Substitutions in a minibinder against a bacterial glutathione-specific gamma-glutamylcyclotransferase

Target sequence: MHENWVFGYGSLMWNPGFRFIERRRAVIHGYHRSLCMLSHMYRGTPDRPGLVLGLDVGGACHGIAFRVADGDWAEASAYLRAREQVTNMYHEVVKPVRLVGAEDHKVAALTYAVDRTHRQYAGRLSFEDQLHHVRQGHGQSGSCTDYVLNTVQHLREAGIRDEPLEKLAQALLKL

Starting minibinder, 75 residues: MPKIYLAKIKNENHVILEESVEVEEYDPNDPDSAKEAVKKVAEAKGLDLEEELVFDDGTVVARSGDKILVFVPEN

Modelled complex:
Amino acid sequence: MHENWVFGYGSLMWNPGFRFIERRRAVIHGYHRSLCMLSHMYRGTPDRPGLVLGLDVGGACHGIAFRVADGDWAEASAYLRAREQVTNMYHEVVKPVRLVGAEDHKVAALTYAVDRTHRQYAGRLSFEDQLHHVRQGHGQSGSCTDYVLNTVQHLREAGIRDEPLEKLAQALLKL
Amino acid sequence: MPKIYLAKIKNENHVILEESVEVEEYDPNDPDSAKEAVKKVAEAKGLDLEEELVFDDGTVVARSGDKILVFVPEN
């Protein structure tokens, strides 16, 4: 028997865009949340790129798992696949995630990991390089600074503390 | 019955599914049938398709500017 789960580590956590019947804190192992993708249009330009989130190999990541009813899965998967085609910077993968509060309960969840071969994959940037890109980035969706601050605020509201992003947000607010 | 969803891009993290169209002329035994269905819907809506991706489960995704069509073969 297969249940339909989606794992969100960024904006999906607060704006999934699909109907779901269950929402749980979850942990994926082997991947971490990172500002590792250059933004050339929405949070920056090709000449002055910003940064957006990706799920990159290594470590662990706290996020949200959503269970989608069988009857809603066609529409949800269509939405998710359309959403990822906007930038084409990620791979669709299915990975085990652990549901928080049920330590022995793992589910297979669909998620989107970075395409490390994509020309916009920035790799592991230093704190100073991340700060530089975030400060300079302005695109069609607004400033990259606002993107980061908004992301941190939503993570806090979900009860998730991402120390690297917290440190970056603190620096951005001090100018 | 399989459907084609039409999505509009809002930003890097968001699309809106604007509508769906049921596909009546689809042959699951013809590997080109899904692509042809997407092409017909695109033509009917005046969209010039740029790039098509085909997934292992038979899903086809095609883009035209700020619009994305998704064929879902699902039952």

The site on the enzyme centered on the largely helical stretch from Ala74 to Thr87, with Ser11, Tyr42 and Asn88 nearby. The binder laid its strands across this stretch, and its loop residues Glu12 and Asn13 reached target Tyr42 and Ser11. All structures and binding effects described here were computed, not measured. Each variant was compared with the running best, initially the starting design.

E12M was predicted to hurt binding. Binder Glu12 had rested on target Tyr42, formed a salt bridge with Arg43 and hydrogen-bonded to Ser141. Methionine traded the polar links for packing against target Val52 and Thr87, apparently a poor exchange.

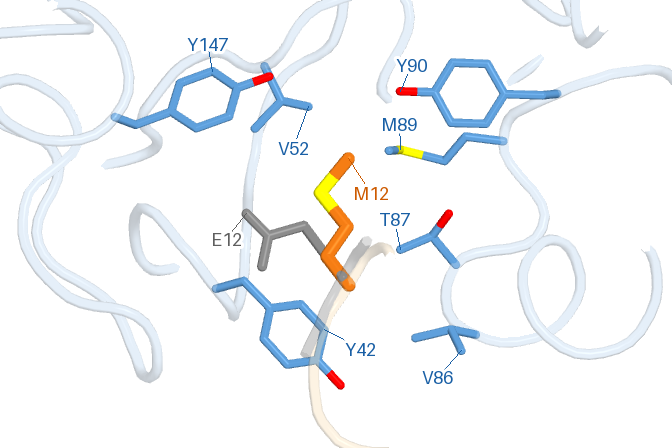
E12M, with the old side chain in gray, the new one in orange and target residues including Tyr42, Val52 and Thr87 in blue. Throughout, dashed lines are the polar contacts of just the one model drawn; the text follows the consensus of the predictions, so the two can differ.

In the Y5N variant, modelled recognition of the target was poorer. On the binder's first strand, tyrosine had covered target Glu75 and Ala78, whereas asparagine only hydrogen-bonded to Glu75. Binder Leu17 also lost its packing, and gains elsewhere, including a salt bridge from binder Lys3 to target Glu75, seemed not to compensate.

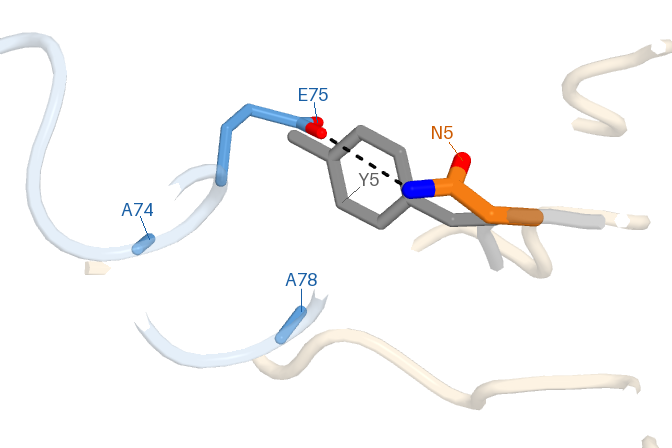
Y5N beside target Ala74, Glu75 and Ala78.

For this binder, N13S/V15M hindered predicted binding. Serine kept the backbone hydrogen bond to target Arg83 and hydrogen-bonded to Ser11, where asparagine had packed. Methionine, on the second strand, met target Tyr79, Ala82 and Arg83 as valine had. These similar contacts did not explain the decline.

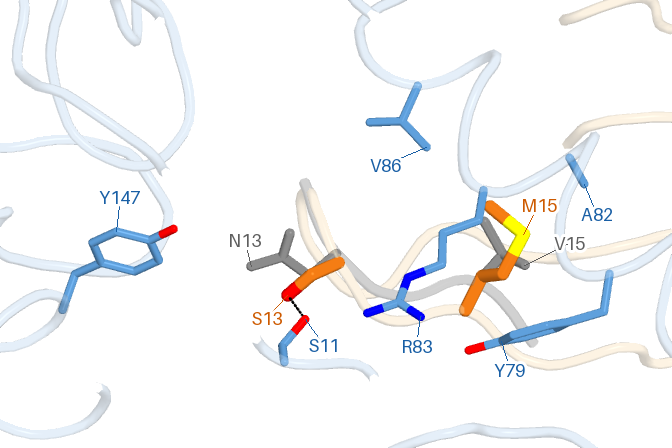
N13S/V15M with target Ser11, Tyr79, Ala82 and Arg83.

Binding was computed for H14L, which hurt it greatly. Histidine on the second strand had hydrogen-bonded to target Tyr79, while leucine only grazed Asn15, Tyr79 and Arg83. A leucine side chain cannot form that bond, which probably accounted for the loss.

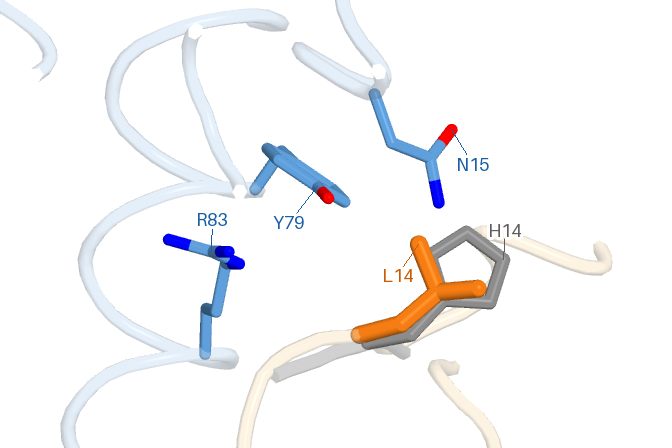
H14L near target Asn15, Tyr79 and Arg83.

In the V15R/L53K/V61S variant, predicted recognition was far poorer, and no reliable bound arrangement emerged. Binder Val15 had sat against target Tyr79, Ala82 and Arg83, and binder Leu53 and Val61 against target Gln85. A bulky positive charge near Arg83 may have been disruptive, but its effect could not be separated from the others.

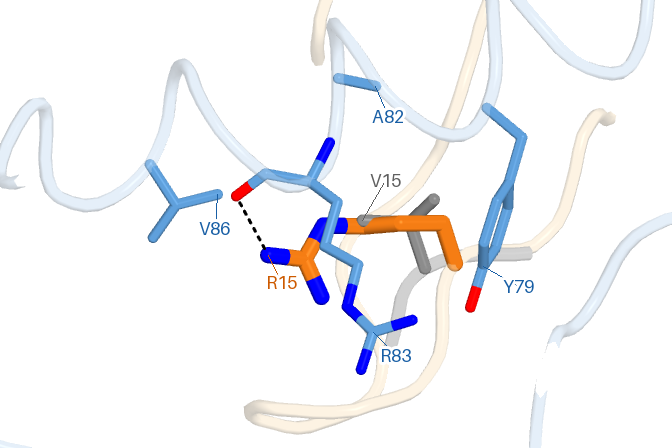
V15R among target Tyr79, Ala82, Arg83 and Val86.

L17K/R63M severely hindered modelled binding, leaving the binder's placement uncertain. Binder Leu17 had leaned on target Glu75 and Tyr79, and binder Arg63, on the fourth strand, had hydrogen-bonded to the target backbone at Gln85 and Val86. Methionine cannot donate those bonds, though either substitution could have been responsible.

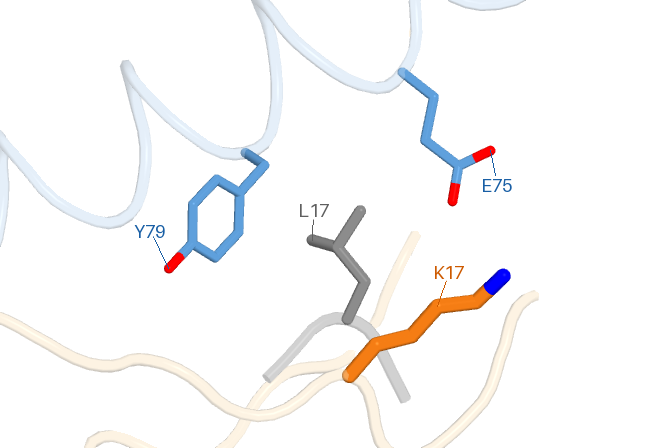
L17K next to target Glu75 and Tyr79.

Binding was modelled for N13E/L17R, which hurt it badly. Charged side chains replaced binder Asn13, which had contacted target Ser11 and Arg83, and the nonpolar binder Leu17. The complex was too uncertain to reveal new contacts.

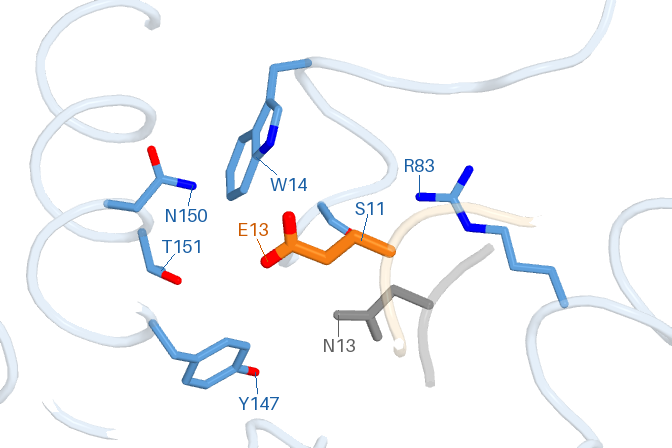
N13E with target Ser11, Trp14, Arg83 and Tyr147.

In the E12R/D57E variant, computed recognition was much poorer. Arginine gave up the links to target Arg43 and Ser141, lying instead along Tyr42, Val52 and Thr87 and hydrogen-bonding to Tyr90. Binder Glu57 preserved the salt bridge to target Arg81, so the charge reversal at position 12 seemed the likelier cause, although it was not isolated.

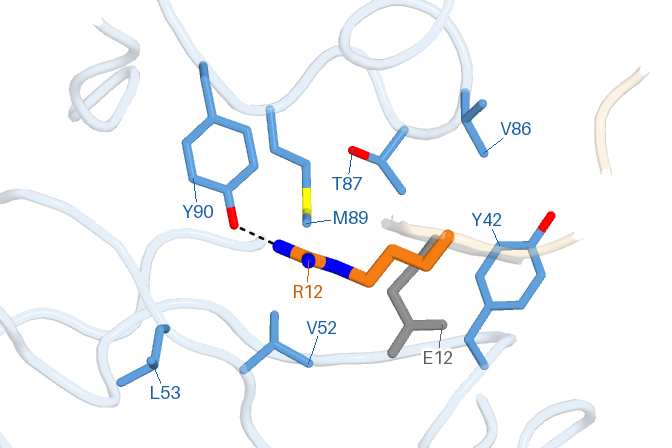
E12R beside target Tyr42, Val52, Thr87 and Tyr90.

For this binder, E12M/N13G/I68V was expected to hinder binding strongly. Methionine now contacted only target Ser141, and glycine lost the hold on target Ser11 and Arg83. On the fifth strand, the shorter valine reached target Ala82 but no longer Gln85. The decline exceeded that of E12M alone, suggesting a further cost from loop flexibility or reduced packing.

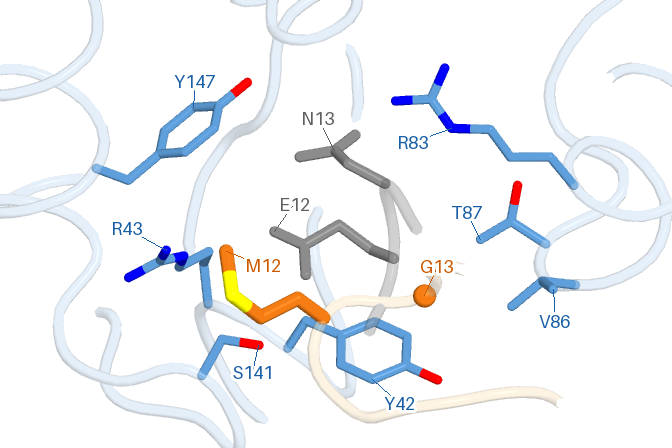
E12M/N13G near target Tyr42, Arg43, Arg83 and Ser141.

Binding was evaluated for E12F/E74I, which was predicted to hurt it. Phenylalanine lay against target Tyr42, Val52 and Thr87 without glutamate's polar links, echoing E12M, and binder Asn13 gained packing against target Arg83. Binder loop position 74 made no lasting target contact before or after.

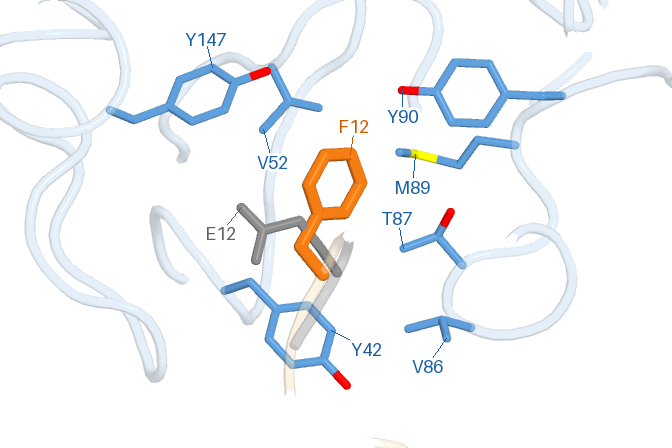
E12F with target Tyr42, Val52 and Thr87.

In the N11H/E12K/I68A variant, modelled recognition was far poorer, with no dependable placement of the binder. The substitutions altered binder residues that had rested on target Tyr42 and trimmed away the bulk facing target Ala82 and Gln85. Their separate effects remained unknown.

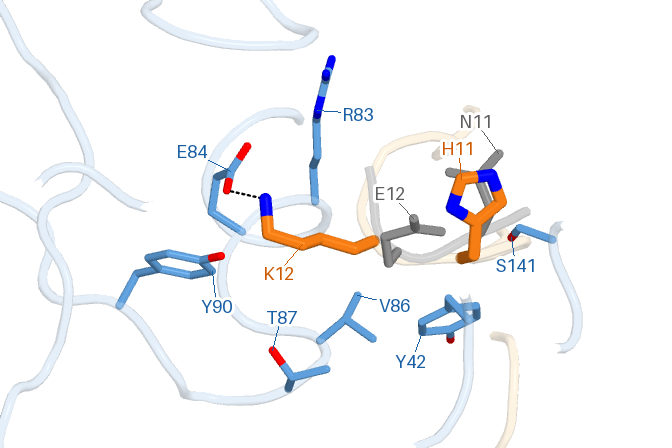
N11H/E12K near target Tyr42, Thr87 and Ser141.

E12P/N13L/G46E greatly hindered predicted binding. Proline retained only the contact with target Tyr42, leucine preserved those with Ser11 and Arg83, and binder loop position 46 stayed out of steady contact. Lost polar links or a constrained loop backbone may have contributed.

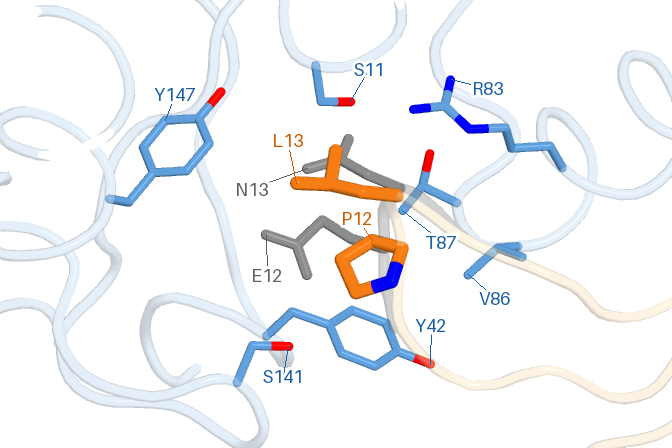
E12P/N13L beside target Ser11, Tyr42 and Arg83.

Binding was computed for E12I/H14A, which hurt it severely. Isoleucine settled against target Tyr42, Val52 and Thr87, while alanine lost the hydrogen bond to target Tyr79. Both changes resembled exchanges that had been unfavorable singly, in E12M and H14L.

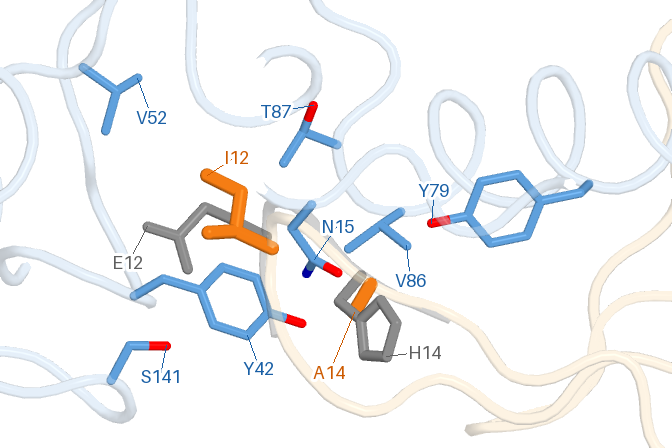
E12I/H14A with target Tyr42, Val52, Tyr79 and Thr87.

In the N11V/E12L variant, predicted recognition was much poorer. Valine merely brushed target Tyr42 and Ser141, leucine only skimmed Ser141, and binder Asn13 lost its packing against target Ser11. The more hydrophobic loop appeared to have largely disengaged.

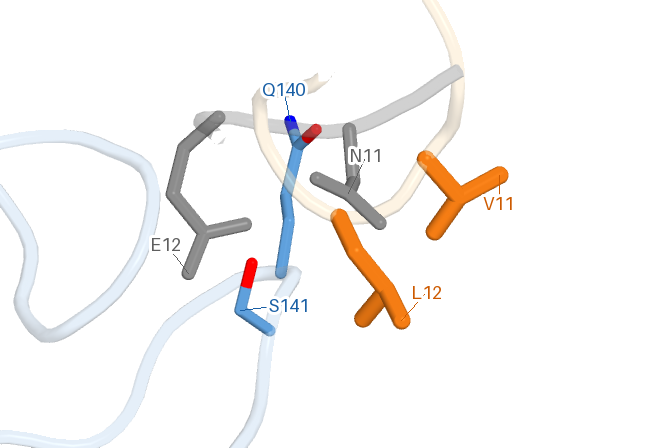
N11V/E12L near target Gln140 and Ser141, with the old binder overlaid on the new pose.

For this binder, A7F helped predicted binding. Alanine on the first strand had scarcely reached target Ala82, whereas phenylalanine packed against Ala78, Tyr79 and Ala82. The ring plausibly filled space over the helix's small alanines, outweighing the lost contact between binder Leu17 and target Tyr79. This variant replaced the starting design as the running best.

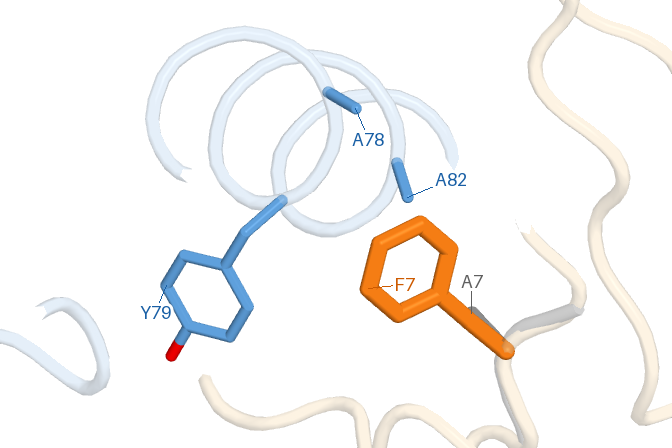
A7F with target Ala78, Tyr79 and Ala82.

Binding was modelled for N11G/S20K/F55Y, which helped it relative to the A7F design. On the second strand, lysine formed a salt bridge with target Glu75 where serine had made no steady contact. On the third, tyrosine kept phenylalanine's packing against target Arg81 and extended it to Glu92. Binder position 11 touched the target only lightly before and after.

Binder Glu12 meanwhile exchanged its links to target Arg43 and Ser141 for packing against Val52 and Thr87, and binder Asn13 shifted its packing from target Ser11 to Arg83. Loss of those polar links therefore could not fully explain the earlier results at position 12. The substitutions were carried forward together, with none singled out as the cause.

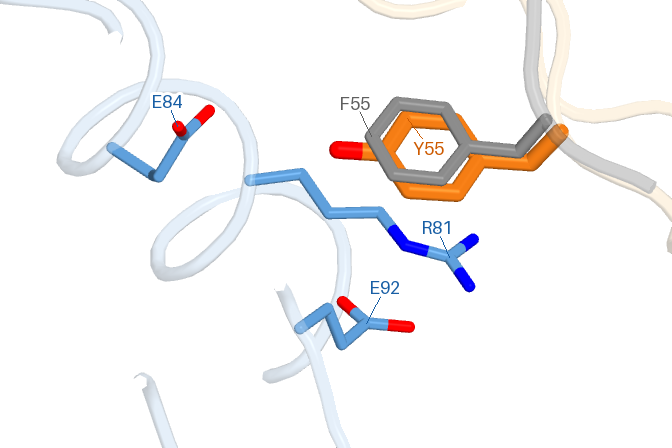
F55Y beside target Arg81, Glu84 and Glu92.

In the L53K/T59A variant, computed recognition was better. Leucine on the third strand had by now only grazed target Gln85, while lysine hydrogen-bonded to Asn88. Alanine on the fourth strand gave up threonine's hydrogen bond and packing with target Arg81. Binder Val70 and Val72 gained contact with target Ala82 and Ala74, respectively, and binder Glu12 left target Val52.

The new hydrogen bond and a closer fit to the helix may have outweighed the losses, and both substitutions were kept. L53K had also appeared in V15R/L53K/V61S, so that decline probably reflected its partners or the different background.

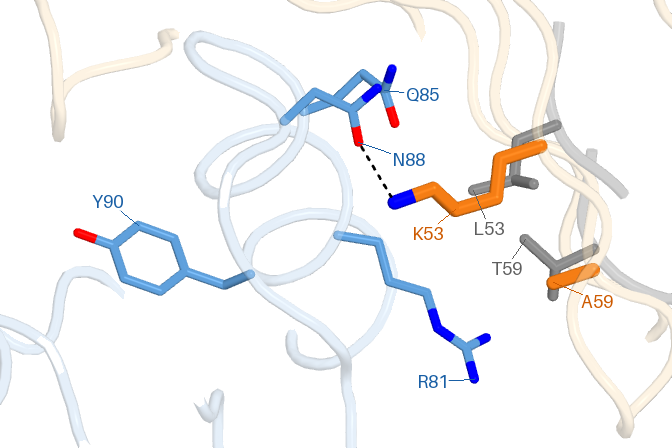
L53K/T59A with target Arg81, Gln85, Asn88 and Tyr90.

The overall best design carried A7F/N11G/S20K/L53K/F55Y/T59A. It was predicted to bind far better than the starting design, and its interface was modelled with confidence.

Final sequence: MPKIYLFKIKGENHVILEEKVEVEEYDPNDPDSAKEAVKKVAEAKGLDLEEEKVYDDGAVVARSGDKILVFVPEN

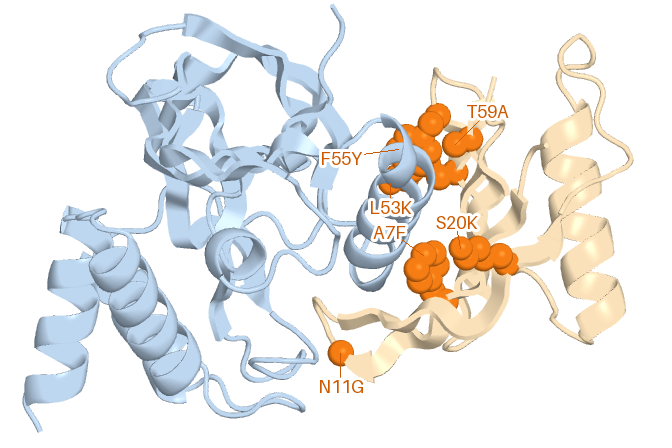
The whole final complex, with the target in pale blue, the binder in pale orange and side chains that differ from the start as orange spheres.

Taken together, the predictions favored a largely nonpolar sheet covering target Ala78, Tyr79 and Ala82, with aromatic rings at binder positions 5 and 7 and aliphatic side chains at 15, 68 and 70. Binder Ile9 and Val61 extended this face to target Val86 and Gln85, and binder Tyr55 lay against target Arg81 and Glu92. Polar partners bordered it: binder Lys20 with target Glu75, Asp57 with target Arg81, Glu51 with target Gln85, Lys53 with target Asn88, and Arg63 with the target backbone at Val86. None of these polar pairings was tested alone.

The predictions also favored keeping binder Glu12, Asn13 and His14, with the clearest evidence at 12 and 14, even though His14 made no steady contact in the final model. They argued against nonpolar replacements at those two positions and against exchanging the ring at 5 for a small polar side chain. More tentatively, since the evidence came from combined substitutions, they disfavored positive charge at 12, 15 or 17, a smaller side chain at 68, and loss of the arginine at 63.